Fitting a minibinder to a fumarylacetoacetase-like protein

A protein surface that mixes greasy side chains with charged and polar ones poses a double problem. A binder has to cover the nonpolar patches closely, yet every polar group it buries loses contact with water and needs a new partner. The site considered here, on a fumarylacetoacetase-like C-terminal domain-containing protein from leotiomyceta, was such a surface, built mostly from loops and short helical stretches. All the structures and binding effects described below were predicted by computation, and none was measured.

Target sequence: MEFERLVRFEANGTTHYGNLVSESDGAYTVQPLHGSVKSGFSPTGQNAVVTSKLLCPIAETPIIICVGVNYRQHAEEAGIKVPTYPVIFTKPADALHGPSEPVKVHPSAQSMLDYEGELVFVTSRDAKNLPEDFDLADYILGYTAGNDVSARNFQVPDASGGQYCYAKSFDQFAPIGPWLVSPALIPDPQKLEFVVRVNGEVRQKTGTNDMIWTVKQILRHLTRGTTLRAGTVVMTGTPNGVGYFSQRFLQDGDLVEVDVEGVAKLVHTVVYE

Starting minibinder, 77 residues: MEPIDPGLTLEEQMKELFRRFKEARRNGTFDPQARKQFQFLVWYLAHYGNDELLESFRRDSADDPELQEIFDKVLNF

A model of the two together, with the target as the first chain:
């Protein structure tokens, strides 16, 4: 196991990967690592570093892939039909964002700004045509928390042609982190619980056992006839409780928390530009 | 706009949203933002195949030409 919790941090003007050793009183003790997502990670032999700020846990991603309508309770309560295959859309790489900076929102994207708390995984290697019985842990770099930020005013058909991507693809609309937890520590990603809070108020709560398509099923589907590159971010869907239906859109200054129990707690603010 | 009770089911929330859009039409507060929000609701129901609720909303607003235009635009797009 190359790491338990993969982090990125800044020291002496440069960014580094690390393995999280401990956290206490707003400080993180981190063992520096050599390597990259593609090369794998190994200890540098340097002393542990203390930092107060963690960055996005990966330096880059080739693409962010997202799954729509992936919770049974959501589909049942909305009276909607579950499609034969997962609903798939994407965000560009520049939507990727970390835990320590606010999500800054362009004026045009503010009027119906919404959250979607999600379990997130990052792939560890290139994959194509994965067989039904593949070992999931071989292809997962780590699990984390994420927010599939959505400007719903661009999701309406007049603005989108029925497509999801533009509404979800503004810079910083895929904050993830603060770290990736090794799959060795998460043997079953379908046995997790998570809660989303805005300004301390619970907005979403679910177990990942309610997912319609499991992490394994999603990854297999994504690789059918298609090469999925190492370092791909996959946001696995959101449950009931997005702001649109209760008329509780994200506002300037809001604090969003996506807390995936035993994995990661993403915390970020929203700032209207 | 006042939040909708998060204790309601999603279907109940959608019915309450629809009621509020009809009220906004009647009292002259159906502005461009309300229009986008109504369009989103219609799209959501159509896109995910809740035909029963969609048709109920169409029937309940049959006498409102502006709302019918939005239904037509979304459903024929």
């Amino acid at each position: 196991m190359e790491f338990e919790r993969l982090v990125r941090f800044e020291a002496n003007g440069t960014t580094h990967y690390g393995n999280l050793v401990s956290e206490s009183d707003g400080a993180y003790t981190v063992q520096p690592l050599h390597g990259s997502v593609k090369s794998g990670f190994s200890p540098t032999g340097q002393n542990a570093v203390v930092t107060s700020k963690l960055l996005c846990p990966i330096a880059e991603t080739p693409i962010i892939i997202c799954v729509g309508v992936n919770y049974r309770q959501h589909a049942e309560e909305a009276g909607i039909k579950v499609p034969t295959y997962p609903v798939i859309f994407t965000k560009p790489a520049d939507a990727l964002h970390g835990p320590s900076e606010p999500v800054k929102v362009h004026p045009s994207a503010q009027s119906m700004l919404d959250y979607e708390g999600e379990l997130v995984f990052v792939t560890s290697r290139d994959a194509k045509n994965l067989p039904e019985d593949f070992d999931l842990a071989d292809y997962i770099l780590g699990y984390t928390a994420g927010n599939d930020v959505s400007a719903r005013n661009f999701q309406v058909p007049d603005a989108s042609g029925g497509q999801y991507c533009y509404a979800k693809s503004f810079d910083q609309f895929a904050p993830i982190g603060p770290w990736l937890v090794s799959p060795a520590l998460i043997p079953d990603p379908q046995k997790l619980e998570f809660v989303v809070r805005v300004n301390g108020e619970v907005r979403q709560k679910t177990g990942t056992n309610d997912m319609i398509w499991t992490v394994k099923q999603i990854l297999r589907h994504l690789t059918r006839g298609t090469t999925l590159r190492a370092g791909t971010v996959v946001m696995t869907g959101t449950p009931n409780g997005v702001g649109y239906f209760s008329q509780r859109f994200l506002q300037d200054g809001d604090l969003v928390e996506v807390d995936v129990e035993g994995v990661a707690k993403l915390v970020h603010t929203v700032v209207y530009e | 706009m006042e939040p909708i009770d998060p204790g309601l089911t999603l279907e109940e929330q959608m019915k309450e949203l629809f009621r509020r859009f009809k009220e906004a039409r009647r009292n002259g507060t159906f502005d461009p933002q309300a229009r986008k929000q109504f369009q989103f609701l219609v799209w959501y129901l159509a896109h995910y195949g809740n035909d029963e609720l969609l048709e109920s909303f169409r029937r309940d607003s049959a006498d409102d030409p502006e709302l019918q235009e939005i239904f037509d635009k979304v459903l024929n797009f």

In the starting model, the binder's opening loop and helix 1 lay against target E77, A78 and the stretch from Y244 to R248. Helix 2 ran across the site, from target M112 and R152 to I80 and Y164, while helix 4 and the tail met target P157 and D158. Each mutant was made from the best design so far and compared with it.

The first mutant combined Q37→N and F40→Y in helix 2, and it scored above the starting design. The shorter N37 gave up packing against target Y244 and F249, but kept its contacts with M112 and Q247 and added a hydrogen bond to Y244. Y40 lay against target R152, Q155, V156 and Y244, as phenylalanine had, and now also touched M112 and hydrogen-bonded to R152. Tyrosine plausibly suited this spot by offering both a ring and a polar tip, though the two edits were not tested apart. Both were carried forward.

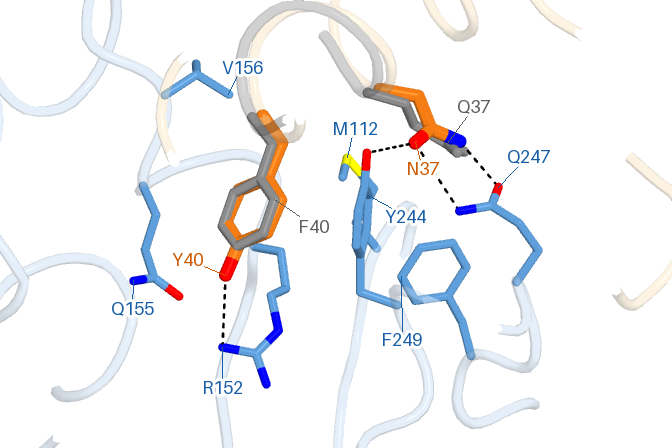
F40→Y and Q37→N near target M112, R152, Y244 and Q247, with old side chains in gray, new ones in orange and target residues in blue. Dashes in these pictures mark polar contacts in a single prediction; a bond that most other predictions lack is treated as absent in the text.

Y40→H, together with F77→M at the binder's tail, scored far below the best design so far. No reliable bound arrangement emerged, so there were no new contacts to read. The smaller, more polar histidine may have filled the tyrosine's space poorly, but the mutant also lost the ring that had rested on target P157 and G161.

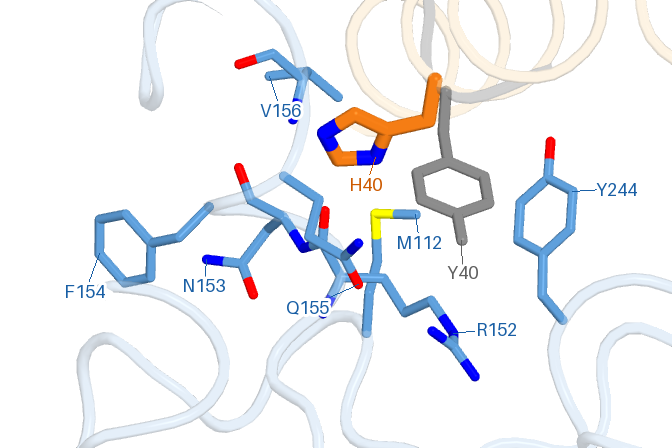
Y40→H, laid onto the earlier design's pose, among target M112, R152, V156 and Y244.

The single edit Y44→M in helix 2 also scored far below the best design so far. Y44 had hydrogen-bonded to target H74 while lying against A78, I80 and F245. Methionine kept only the contact with F245. Being hydrophobic was apparently not enough: a narrow, flexible chain probably could not span these neighbors as a broad, rigid ring did.

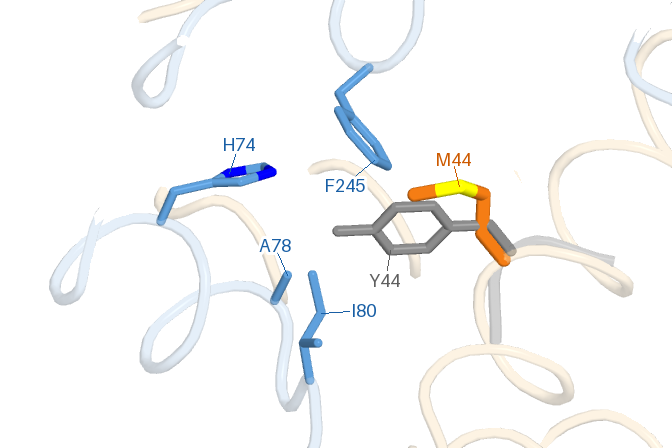
Y44→M beside target H74, A78, I80 and F245.

With L10→D in helix 1 and Q39→N in helix 2, the next mutant scored below the best design so far. D10 gained a hydrogen bond to target H74, but binder Y44 lost its own bond to that histidine, and the new carboxylate sat close to the negative target E77. N39, one carbon shorter than glutamine, still touched target V156 but lost P157 and the hydrogen bonds to D158. Charge repulsion, lost reach or both could explain the drop.

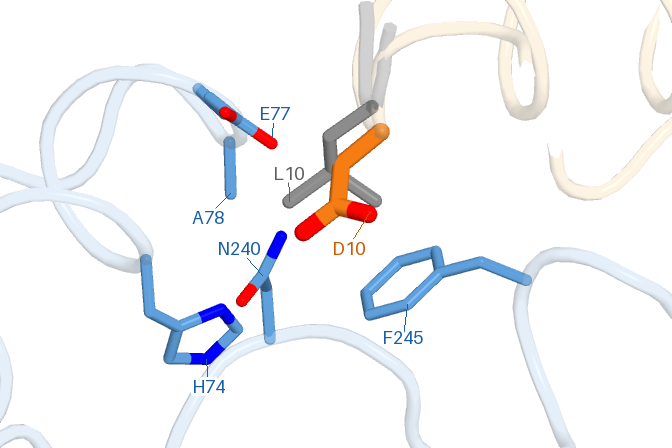
L10→D near target H74, E77, A78 and F245.

A mutant carrying N37→H, Y40→F and L41→I scored far below the best design so far. It could not be placed on the target with confidence. All three replaced residues had contacted target Y244, so the edits disturbed one small region together. Phenylalanine had fitted at position 40 in the starting design, which suggests that the bulkier H37, the β-branched I41 or the combination contributed.

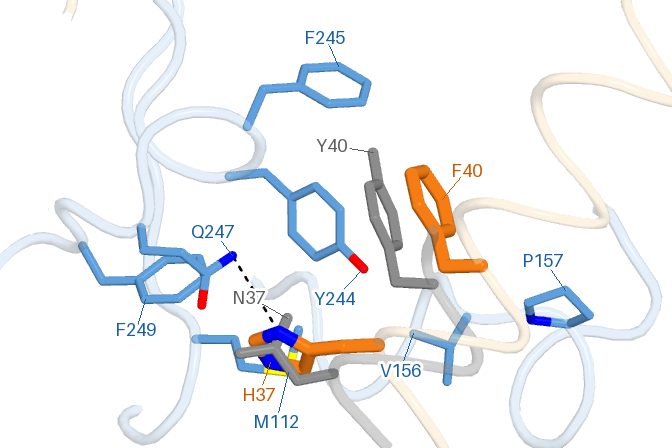
Y40→F and N37→H near target M112, V156, Y244 and Q247.

K36→T, alone in helix 2, scored above the best design so far and was kept. Lysine had touched target N153 and V156, whereas threonine touched only N153. Elsewhere, binder L17 gained packing against target F245, and binder K73 against target D158. The local contacts did not explain the gain, although a shorter, uncharged side chain may have let the whole binder settle more comfortably.

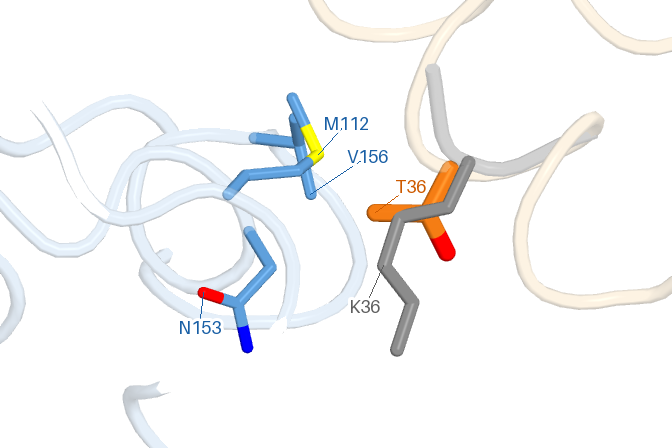
K36→T beside target M112, N153 and V156.

Pairing I4→V in the opening loop with F77→H gave a mutant that scored level with the best design so far, and it was not adopted. V4 kept the packing and the backbone-to-backbone hydrogen bond with target S246. H77 rested on target P157 and G161 just as phenylalanine had, so either flat ring seemed to serve.

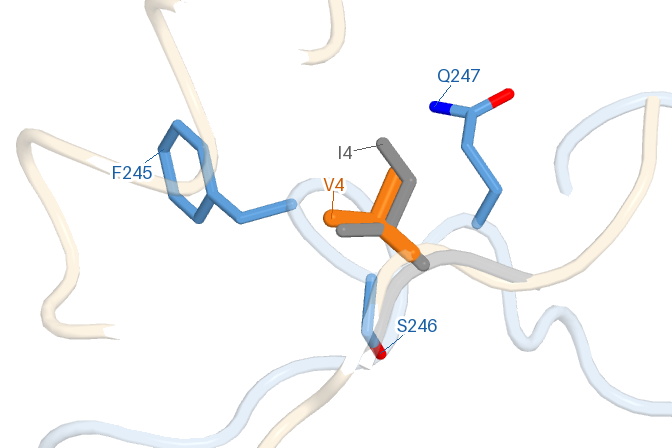
I4→V beside target F245, S246 and Q247.

R35→A in helix 2 and K73→R in helix 4 together scored about the same as the best design so far, which stayed in place. R35 had only grazed target D158, and alanine made no lasting contact. R73 preserved the lysine's salt bridge to D158, so that acid still had a positive partner, which may be why little changed.

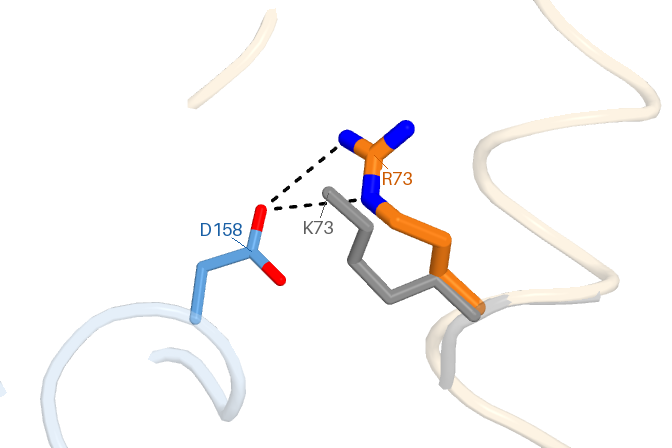
K73→R next to target D158.

Tried by itself, I4→V scored on a par with the best design so far and was left aside. The contacts with target S246 again survived. A hydrogen bond between backbones does not directly involve the side chain, so trimming one carbon probably cost little.

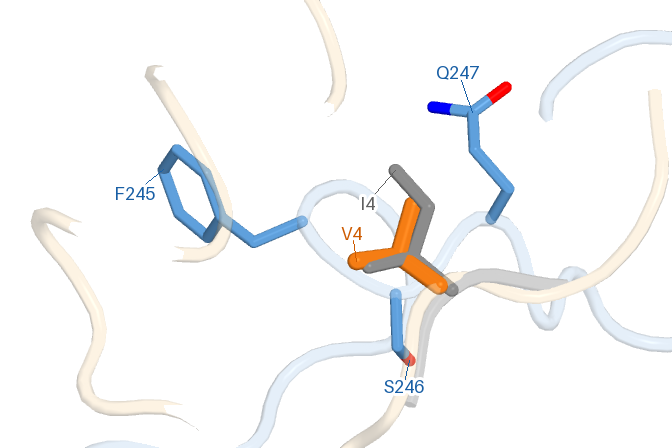
I4→V with target F245, S246 and Q247.

The edit Y40→L scored far below the best design so far. Leucine still reached target R152, Q155, V156 and Y244, but lost the contact with M112 and the hydrogen bond to R152. The losses spread along helix 2: binder L41 no longer packed against target Y244, binder W43 left target Q155, and binder Y44 lost its bond to target H74. This single edit isolated the importance of Y40, whose ring and hydroxyl may have helped seat the entire helix.

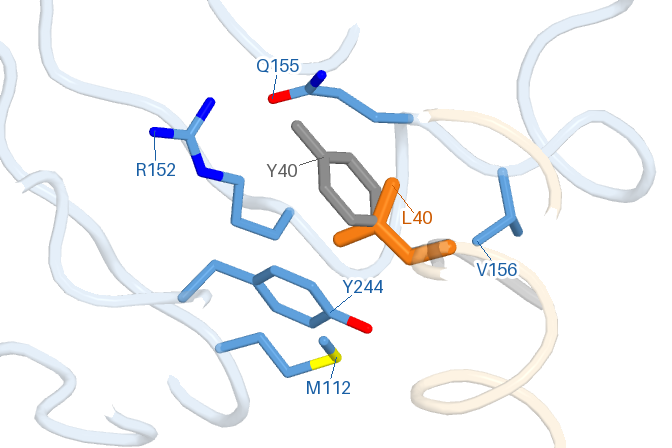
Y40→L among target M112, R152, Q155, V156 and Y244.

Next came P6→M in the opening loop, L10→V and F77→H, which together scored above the best design so far. M6 kept proline's contact with target R248 and also reached R203, a reasonable pairing because arginine has a nonpolar stem. V10 kept leucine's neighbors, added target H74 and made a backbone hydrogen bond to E77. Nearby, binder I4 and Q13 gained hydrogen bonds to target R248 and S246, respectively. H77 had the same contacts as F77 and had appeared neutral earlier, so the gain probably came from the N-terminal edits, though neither was isolated. All three were carried forward.

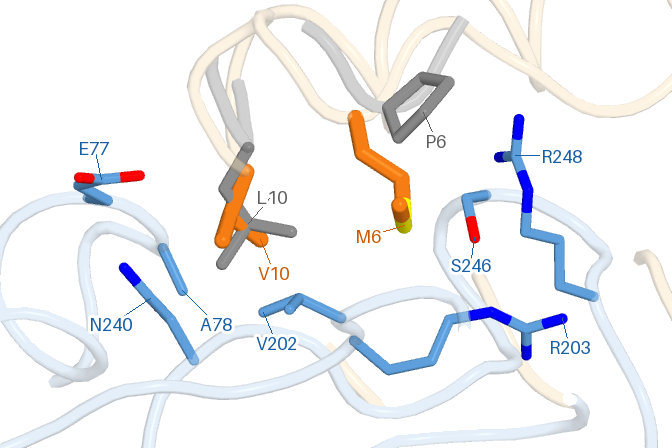
L10→V and P6→M near target E77, A78, R203 and R248.

Q39→E scored about even with the best design so far and was not kept. Glutamate retained the packing against target V156, P157 and D158 and the hydrogen bond to the D158 backbone, but the bond to that residue's side chain gave way to a close approach of like charges. Set beside the earlier asparagine, this hinted that length mattered more than charge at binder position 39.

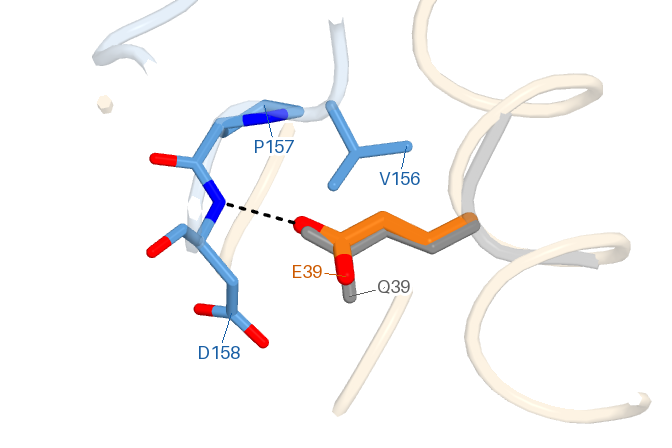
Q39→E beside target V156, P157 and D158.

When I4→A was combined with L17→E in helix 1, the mutant scored far below the best design so far. The prediction settled on no trustworthy complex. L17 had lain against target Y244 and Q247, and burying a carboxylate there would probably be costly. Alanine at position 4 also removed more packing surface than valine had, so either edit could have contributed.

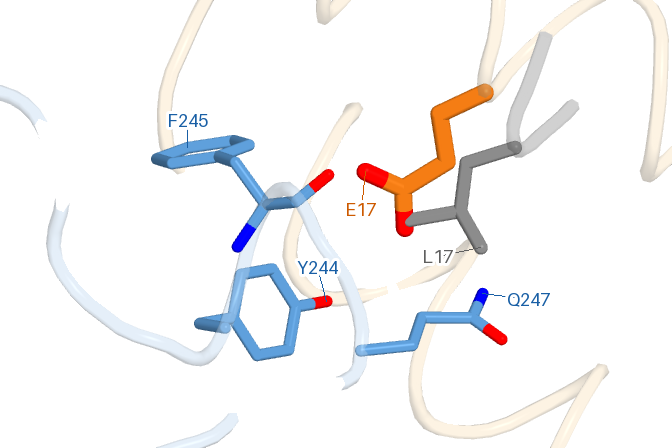
L17→E near target Y244, F245 and Q247.

Two edits in helix 2, Q33→E and Q39→E, scored level with the best design so far and were not adopted. Binder residue 33 only brushed target S111 before and after. E39 again kept its packing and its bond to the backbone of target D158, despite the neighboring negative charge. Both swaps preserved side-chain shape, which may explain the tolerance.

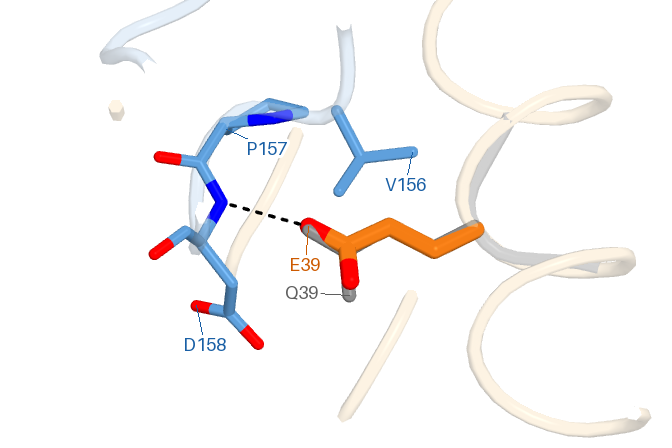
Q39→E with target V156, P157 and D158.

The mutant with P3→A, F21→E and Y40→K scored far below the best design so far, and its position on the target was uncertain. P3 had rested on target R248, while F21 had hardly reached target Y244 and may have served mainly the binder's own fold. Lysine at position 40 removed the ring and would have brought a positive charge near target R152. That made it a likely cause, though not an isolated one.

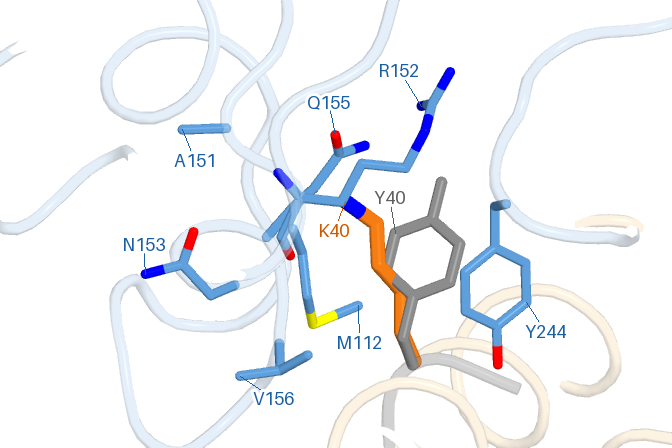
Y40→K, laid onto the earlier design's pose, among target M112, R152, V156 and Y244.

E2→S, R35→M and Y40→R together likewise scored far below the best design so far, with no dependable bound model. E2 had been marginal to the interface, but R35 by now formed a salt bridge with target D158, which methionine could not replace. Arginine at position 40 would have faced target R152 with a like charge. Losing the tyrosine was again a plausible cause, alongside the lost salt bridge.

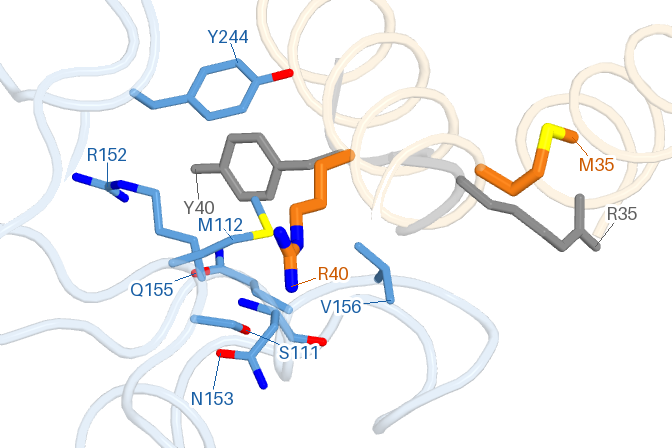
Y40→R and R35→M, laid onto the earlier design's pose, near target M112, R152, N153 and Y244.

Y44→F with H47→N, both in helix 2, scored about the same as the best design so far and did not replace it. F44 lost the hydrogen bond to target H74 but kept the packing against A78, I80 and F245. N47 still hydrogen-bonded to target Y164, and binder W43 picked up packing against that tyrosine as position 47 lost it. The contrast with methionine suggested that position 44 depended on its ring much more than on its hydroxyl.

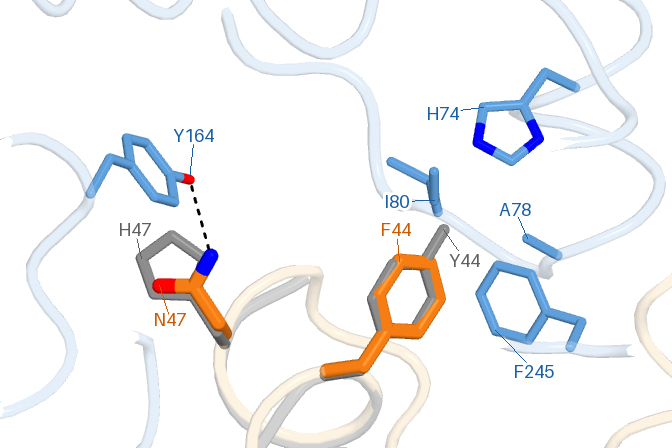
Y44→F and H47→N near target H74, A78, I80, Y164 and F245.

The best design overall carried P6→M, L10→V, K36→T, Q37→N, F40→Y and F77→H. It scored far above the starting design, and its interface was predicted with confidence.

Final sequence: MEPIDMGLTVEEQMKELFRRFKEARRNGTFDPQARTNFQYLVWYLAHYGNDELLESFRRDSADDPELQEIFDKVLNH

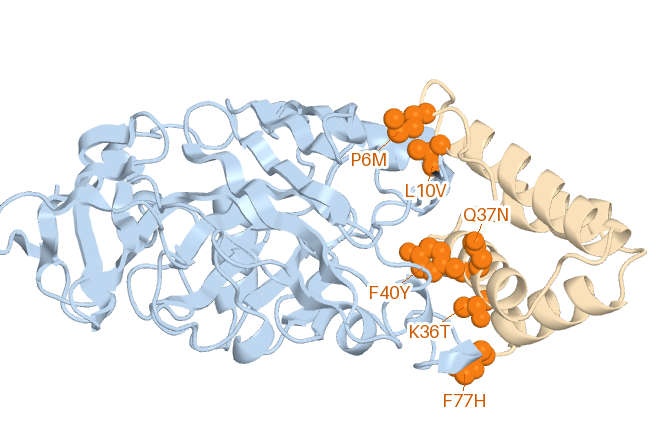
The whole final complex, with the target in pale blue, the binder in pale orange and the side chains that differ from the start as orange spheres.

Taken together, the predictions favored a binder anchored by two aromatic residues on helix 2. Position 40 did best as tyrosine, lying among target M112, V156 and Y244 and hydrogen-bonding to R152. Position 44 needed a ring across target A78, I80 and F245, with the hydroxyl apparently optional. Around these, the favored design had compact polar residues at 36 and 37, a side chain of glutamine's length at 39, a hydrogen-bonding group at 47 for target Y164, and a positive residue at 73 for target D158. Toward the N-terminus it had nonpolar residues, with methionine at 6, valine at 10 and leucine at 17, although these positions were only ever edited alongside others. Similar-shaped replacements were tolerated at binder positions 4, 33 and 77.

The clearest things to avoid, according to the predictions, were replacing Y40 and trading the ring at 44 for a flexible chain. On the less direct evidence of combined edits, they also disfavored an acid at binder position 10 beside target E77, an acid at 17 against target Y244, and a shortened side chain at 39.